# Editing a minibinder against a Marinimicrobia sorting domain protein

The target is a secretion system C-terminal sorting domain-containing protein from Candidatus Marinimicrobia.

Target sequence: MAENYALDPAYPNPFNVPFTLPFSLNESMHVTVDLFTLNGRKLMTVVDYDFGTGNHELMVNTDNLASDLYVVRTVINGHPNLQKVVLLK

Starting binder: SSKIEKIIKNSNLSKDEKKDLIDFFKRIAKKEKEAKELAKKAKDEDDEDTLSKAEFKELLKNKKYEFNFNFGKASKKIQKTFKEAFKELEKEQ

This is the structural model for those sequences.
């Protein structure tokens, strides 16, 4: 993991409200966050944006999603990271 | 799995709550099985619209979920039962 950023686990997980993906950057970086089904199909892009230095908390709206297991793919400075998240409505 | 269902059925949840949790865990188990099959077919190349074979391998290898539970209105009984069942799911993976 590069020392220029940190990606923390999404919370709450399981979630029944919007969940939060915290991360911090030591310099400006391009961040892409996508949500996938477990079978690998993209459902939506949460962000595709240049973030500045500092601590960030990205809230992911899940109002139109069914209770299920999802995958969050976060790409920071070209480095993909995967997390499983559970939505329980 | 039969162990997950037993945990839920032995809880003091309502009949409807038990049914909902059992159905949820059955859906998760089905999705995990489907992911194993799709990992065999996945491409080696990165793609914005699909997960790569390497990414599928990582998902299948990662058997633990970190939990920070915020169930909102969910009762302590539901939260406890969910955590117990999910711990068993992690063992089965």
């Amino acid at each position: 993991m590069a020392e220029n950023y940190a990606l923390d686990p999404a919370y709450p997980n399981p979630f029944n409200v919007p969940f939060t993906l915290p991360f911090s950057l030591n310099e400006s970086m391009h961040v892409t966050v996508d949500l996938f089904t477990l079978n690998g199909r993209k459902l939506m892009t949460v962000v595709d944006y240049d973030f500045g230095t500092g601590n960030h908390e990205l809230m992911v709206n899940t109002d139109n999603l069914a209770s299920d297991l999802y995958v969050v793919r976060t790409v920071i400075n070209g480095h993909p990271n995967l997390q499983k998240v559970v939505l329980l409505k | 799995s039969s162990k997950i269902e037993k945990i839920i059925k032995n809880s003091n949840l309502s009949k409807d709550e038990k049914k909902d949790l059992i159905d949820f865990f059955k859906r998760i188990a089905k999705k995990e099985k489907e992911a194993k099959e799709l990992a065999k077919k996945a491409k080696d190349e990165d793609d914005e619209d699909t997960l790569s074979k390497a990414e599928f391998k990582e998902l299948l290898k990662n058997k633990k979920y970190e939990f920070n539970f915020n169930f909102g209105k969910a009762s302590k009984k539901i939260q406890k039962t969910f955590k117990e069942a999910f711990k068993e799911l992690e063992k089965e993976q």

All structures here, and every rise, fall or lack of change in binding, are computational estimates rather than measurements.

## D20->T

Q: Binder D20, in helix 2, has no lasting contact with the target. What does D20->T do?

A: It is predicted to leave binding about the same. Threonine makes no lasting contact either, so the position probably lies outside the interface. The starting design remains the running best.

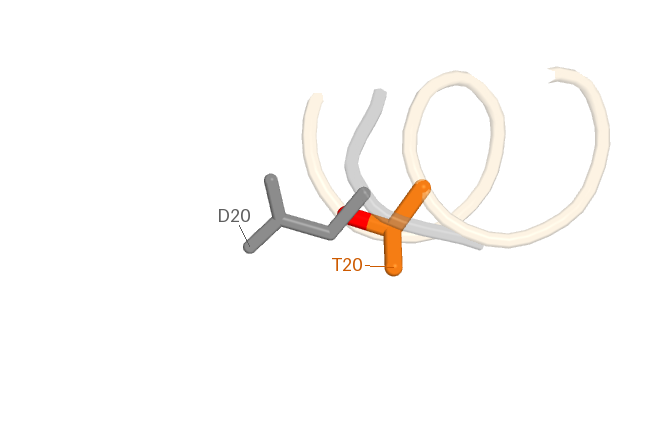
D20->T, with the old side chain gray and the new one orange; target residues, blue in these close-ups, are too distant to appear. Dashes in these pictures mark polar contacts in a single prediction; the text counts only contacts that most of the models share.

## F67->L

Q: Binder F67, in a loop, rests against target N13 and P14. How does F67->L fare?

A: Predicted binding hardly changes, and the edit is dropped. The pose shifts, leaving leucine just grazing target V86. Binder F71 and F82 leave target P14, while binder N70 gains a backbone hydrogen bond with target L88, which may offset the losses.

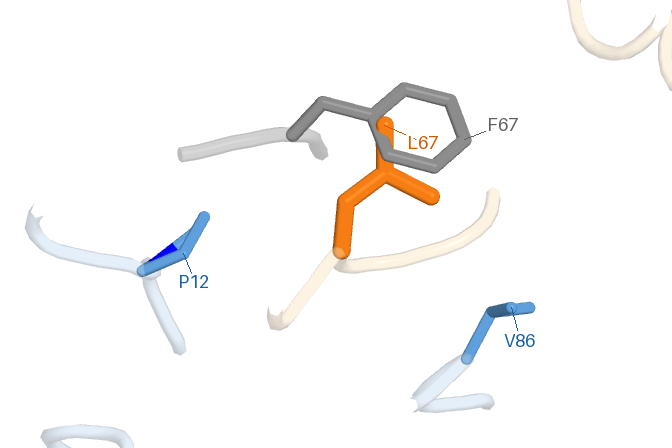
F67->L with target P12 and V86, the old binder overlaid on the new pose.

## D49->E

Q: Binder loop residue D49 forms a salt bridge and a backbone hydrogen bond with target K42. What follows from D49->E?

A: No real change in binding is predicted, so D49 stays. Glutamate keeps both interactions, suggesting that the target's lysine can pair with an acid of either length.

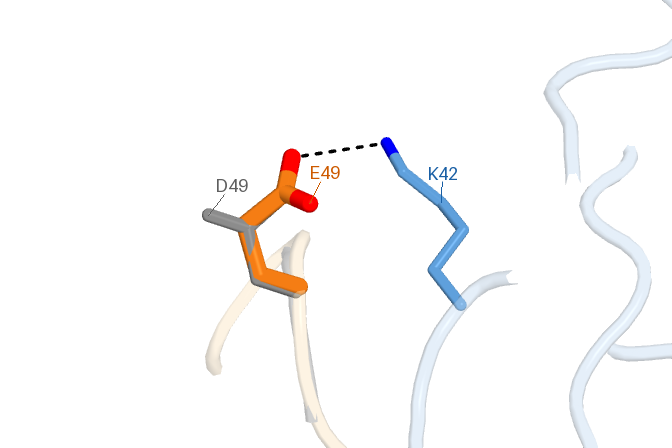
D49->E beside target K42.

## D46->I

Q: Binder D46, in the same loop, makes no steady contact with the target. What is the effect of D46->I?

A: This edit is predicted to boost binding, and the variant becomes the running best. Isoleucine packs against target P80, probably because its nonpolar side chain suits the proline ring better than a carboxylate does. Elsewhere, binder E48 gains a salt bridge with target K42 and binder E34 a hydrogen bond to target N39, while binder F67 and F82 lose touch with target P14.

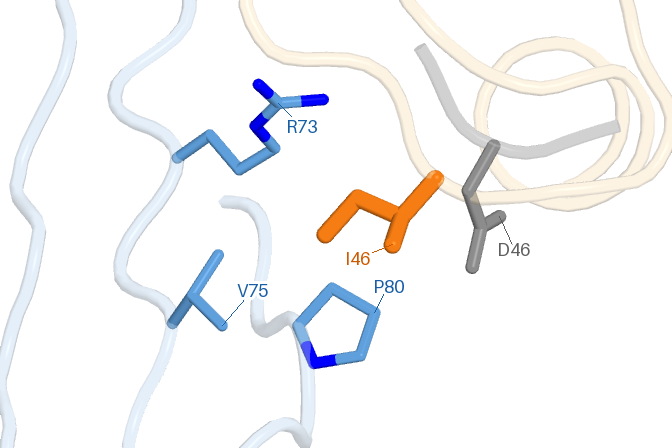
D46->I with target R73, V75 and P80.

## F86->L

Q: Binder F86, in helix 4, lies against target V86. What happens with F86->L?

A: The variant is predicted to bind about as well as the running best and is set aside. Leucine only brushes target V86, but binder E66 gains backbone hydrogen bonds with target K84 and V86, possibly making up the difference.

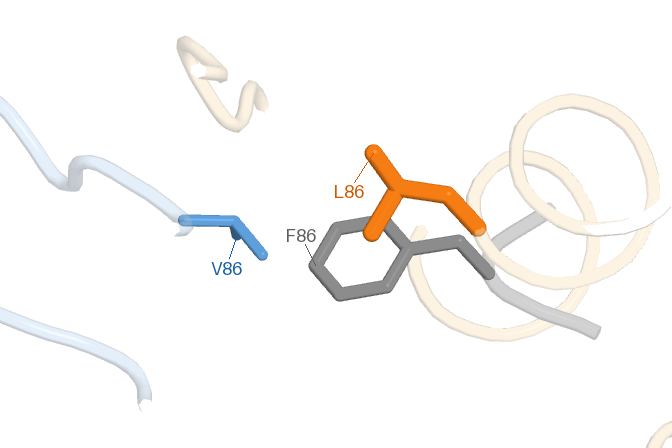
F86->L next to target V86.

## L51->E

Q: Binder loop residue L51 packs against target F36 and G40. How does L51->E turn out?

A: It is predicted to diminish binding greatly, so leucine stays. The variant has no reliable pose from which to read contacts. A likely cause is the cost of stripping water from a charged group to place it against a nonpolar surface.

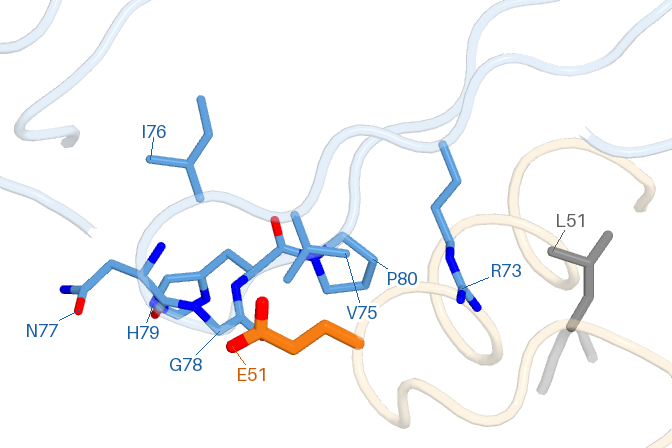
L51->E, with the variant overlaid on the earlier pose and target R73 and V75 through P80 drawn.

## F56->N

Q: In helix 3, binder F56 covers target N39 and G40. What does F56->N bring?

A: The prediction is diminished binding, and the edit is discarded. Asparagine holds no steady contact. Glycine leaves the target backbone exposed, and a broad ring can presumably lie across it where a short polar side chain falls short.

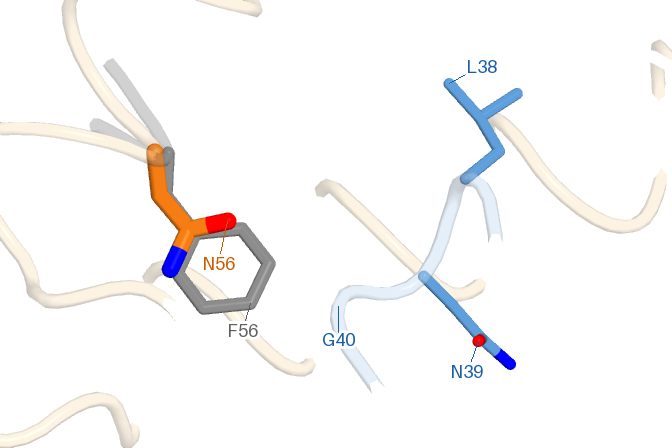
F56->N with target L38, N39 and G40.

## L59->F

Q: Binder L59, in helix 3, touches target V71, L82 and K84, and its backbone hydrogen-bonds to that lysine. What comes of L59->F?

A: Phenylalanine is predicted to diminish binding and is not kept. It retains those contacts and also reaches target L38, but hydrogen bonds from binder E34 to target N39 and from binder T50 to target R73 disappear. The ring may be too bulky, disturbing the fit nearby.

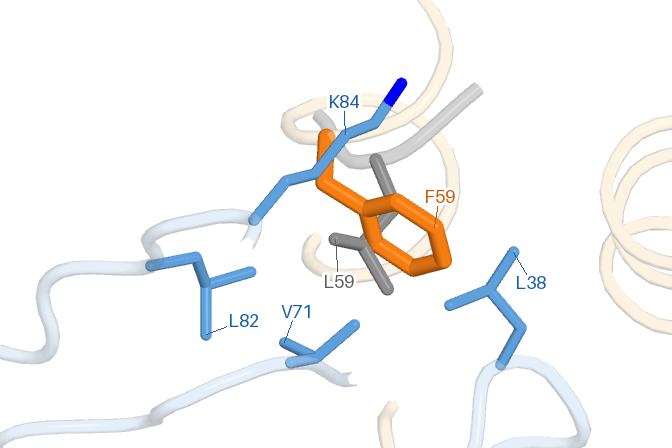
L59->F among target L38, V71, L82 and K84.

## F24->V

Q: Binder F24, in helix 2, sits against target S67, D68 and V86. How does F24->V compare with the running best?

A: A boost in binding is predicted, so this edit joins D46->I in the running best. Valine touches only target S67, and binder K31 gains contact with target N39. The contacts do not readily explain the gain, though a smaller side chain may let the helix settle better.

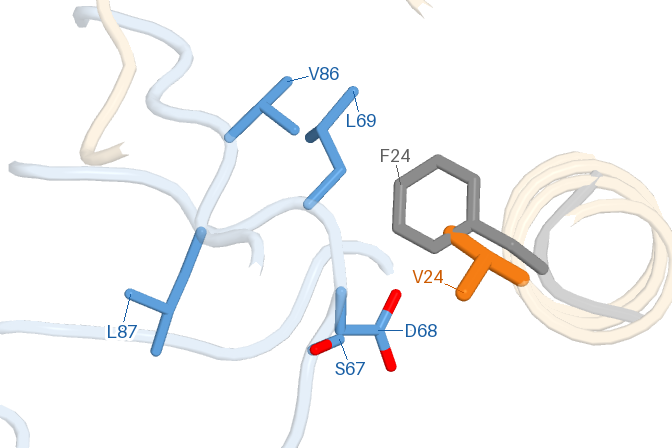
F24->V with target S67, D68, L69, V86 and L87.

## L51->D

Q: Binder L51 still lies on target F36 and G40. What does L51->D do?

A: Aspartate is predicted to diminish binding severely, and the running best stands. As with glutamate, no dependable pose emerges. The shared result suggests that negative charge suits this nonpolar patch poorly at either side-chain length.

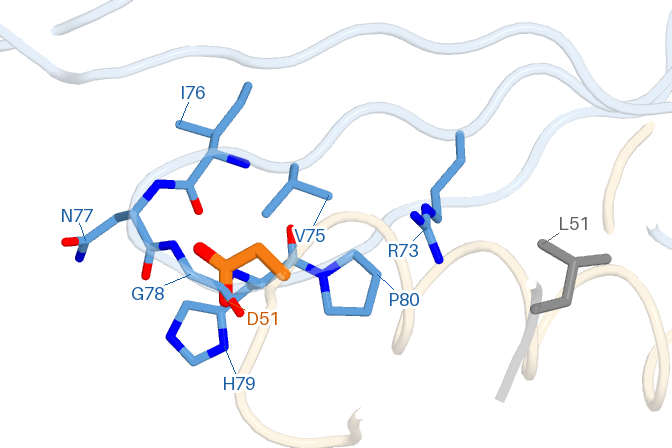
L51->D, with the variant superposed on the earlier pose and target R73 and V75 through P80 shown.

## Y65->I

Q: Binder Y65, in a loop, leans on target K84. What is the result of Y65->I?

A: Binding is predicted to hold steady, and tyrosine is retained. Isoleucine leans on the same lysine, so this contact seems to need neither a ring nor a hydroxyl.

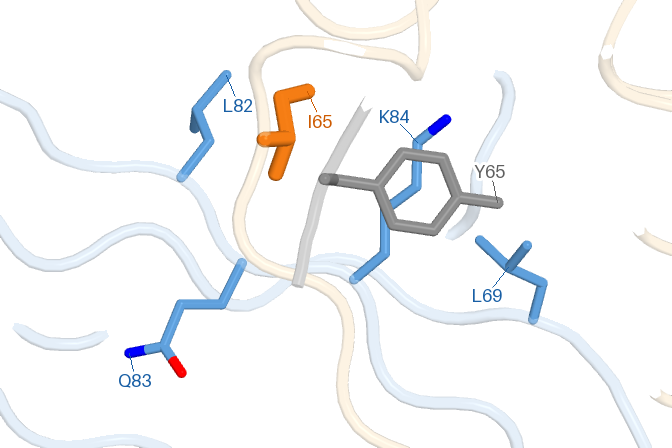
Y65->I with target L69, L82, Q83 and K84.

## D49->V

Q: In the running best, binder D49 forms a salt bridge with target K42. How does D49->V fare?

A: A large drop in binding is predicted, so the edit is rejected. Valine makes a backbone hydrogen bond with target K42 but cannot pair with its charge, and binder E48 loses its backbone hydrogen bond to that residue. Since glutamate is tolerated here, negative charge is probably what matters.

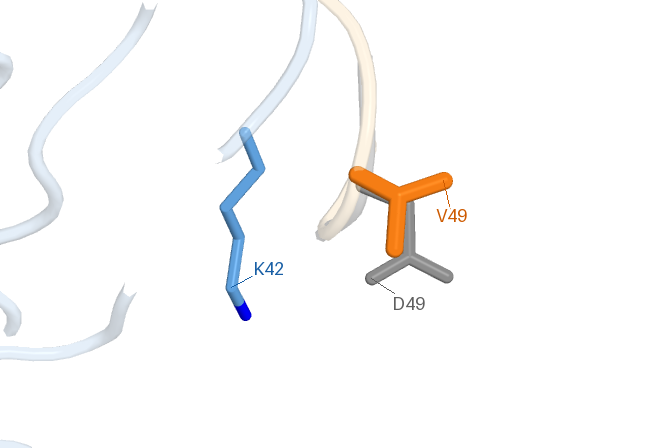
D49->V beside target K42.

## L51->F

Q: Binder L51 meets the target at F36 and G40. What follows from L51->F?

A: Phenylalanine is predicted to boost binding and enters the running best alongside D46->I + F24->V. It keeps both contacts and extends to target V71. Binder T50 also gains a hydrogen bond to the backbone of target G40, and binder K31 reaches target T37. Taken with the acidic variants, this suggests a hydrophobic patch with room for more than leucine.

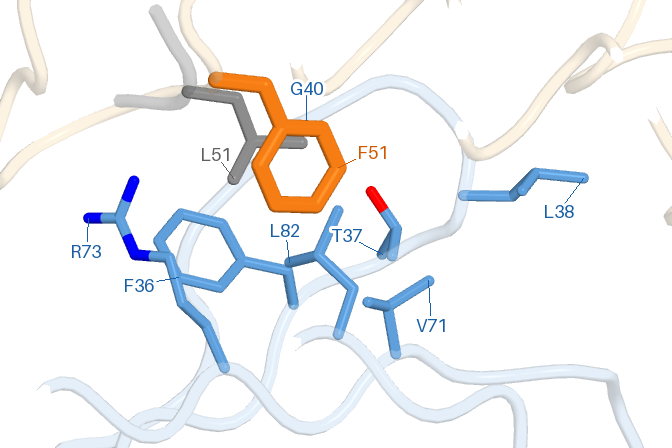
L51->F with target F36, T37, L38, G40, V71, R73 and L82.

## N70->R

Q: Binder N70, in strand 1, hydrogen-bonds to the backbone of target V17 and P18, packs against target F19 and L87, and pairs backbone to backbone with target V86 and L88. What happens with N70->R?

A: The predicted effect on binding is neutral, and asparagine stays. Arginine gives up all those contacts and lies against target Y11 instead. The contacts do not explain why this costs so little; the strand may contribute less than it appears to.

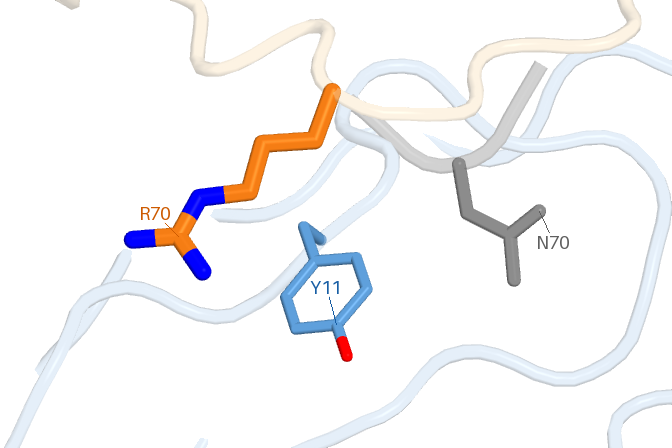
N70->R with target Y11, the old binder overlaid on the new pose.

## L59->I

Q: Binder L59 packs against target V71, L82 and K84, with a backbone hydrogen bond to the last. What does L59->I do?

A: Predicted binding is essentially unchanged, so leucine remains. Isoleucine preserves those contacts and adds target L38. Phenylalanine touches the same residues yet is predicted to diminish binding, which points to size or shape as the deciding factor.

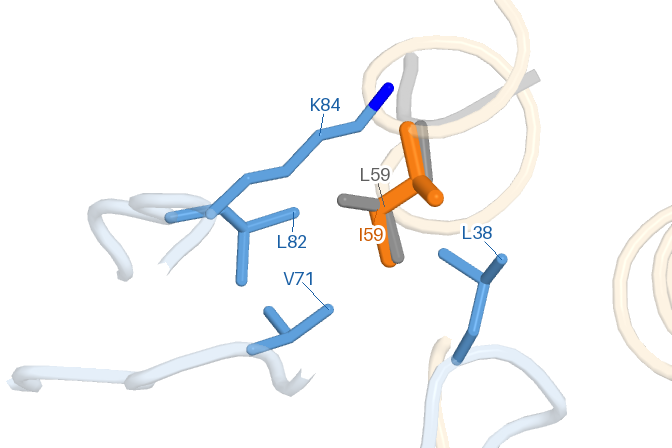
L59->I among target L38, V71, L82 and K84.

## K31->F

Q: Binder K31, in helix 2, runs along target T37, L38 and N39 and forms a salt bridge with target D68. How does K31->F turn out?

A: It is predicted to diminish binding sharply and is not carried forward. The pose shifts, and phenylalanine touches only target L38. The salt bridge goes, as do hydrogen bonds from binder R27 to target S67 and from binder E34 to target N39. Lysine probably fits because it offers both a flexible carbon chain for packing and a positive tip for the aspartate.

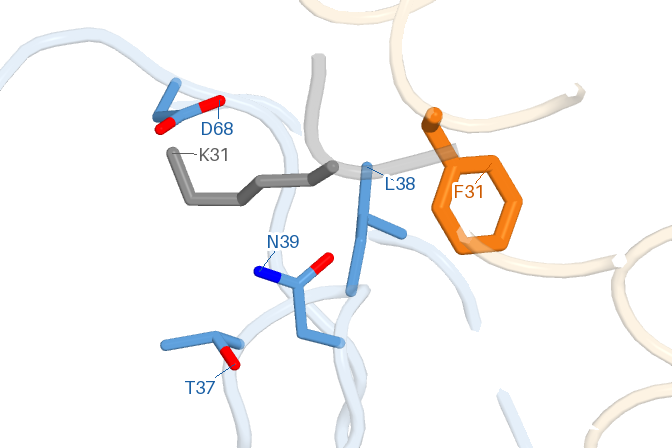
K31->F with target T37, L38, N39 and D68.

## N70->T

Q: Binder N70 contacts target V17, P18, F19 and V86 through L88. What is the effect of N70->T?

A: Little difference in binding is predicted, and the running best stands. Threonine packs against target V17, P18 and F19, hydrogen-bonds to the backbone of F19, and keeps the backbone pairing with target L88. With arginine also tolerated, the position appears permissive.

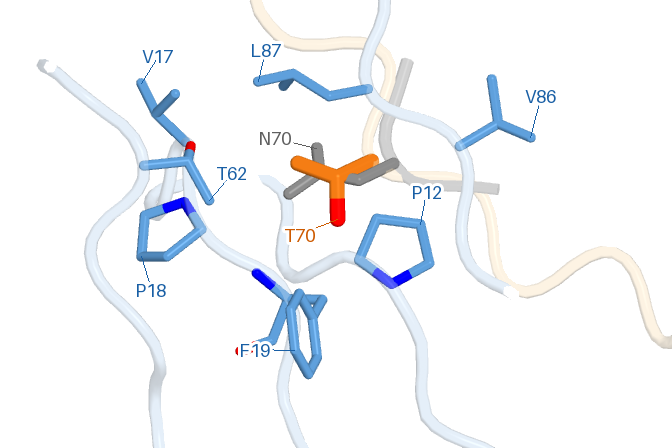
N70->T with target P12, V17, P18, F19, T62, V86 and L87.

## N68->P

Q: Binder N68, in strand 1, touches target A10, hydrogen-bonds to its backbone, and pairs with the backbone of target V86. What comes of N68->P?

A: Proline is predicted neither to boost nor to diminish binding appreciably, and it is not adopted. It lacks a backbone NH, makes none of those hydrogen bonds, and only skims target K84, V85 and V86. This again suggests that little depends on the strand's exact pairing.

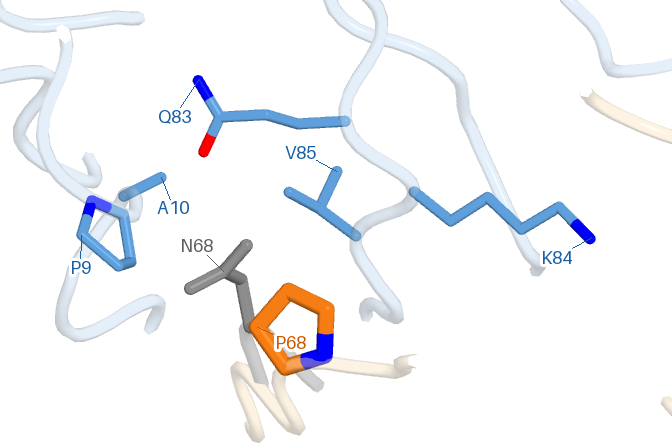
N68->P with target P9, A10, Q83, K84 and V85.

## The final design

The overall best carries F24->V + D46->I + L51->F. It is predicted to bind far better than the starting design, with a confidently modelled interface.

Final binder: SSKIEKIIKNSNLSKDEKKDLIDVFKRIAKKEKEAKELAKKAKDEIDEDTFSKAEFKELLKNKKYEFNFNFGKASKKIQKTFKEAFKELEKEQ

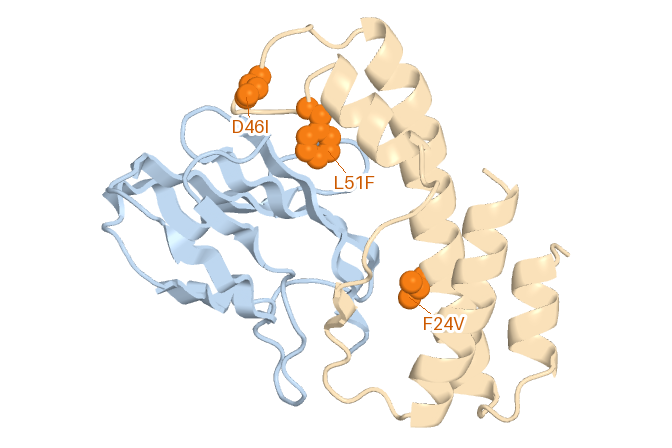
The final complex, with the target pale blue, the binder pale orange and the side chains that differ from the start as orange spheres.

## What this target wants from a binder

The predictions favor hydrophobic cover for the surface around target F36, G40 and V71. Phenylalanine does best of the residues tried at binder position 51, and it outperforms asparagine at 56, over target N39 and G40. Binder position 59 suits leucine or isoleucine against target V71, L82 and K84. Isoleucine at binder 46 adds packing on target P80, while at binder 24 valine is preferred to phenylalanine.

They also favor complementary charges beside this surface: aspartate or glutamate at binder 49 for target K42, and lysine at binder 31 for target D68. Binder positions 20, 65, 67, 68, 70 and 86 tolerate the replacements tried, with no clear gain.

The edits to avoid, by these predictions, are an acid at binder 51, a hydrophobic replacement for the charge at 31 or 49, a small polar residue at 56 and a bulky ring at 59.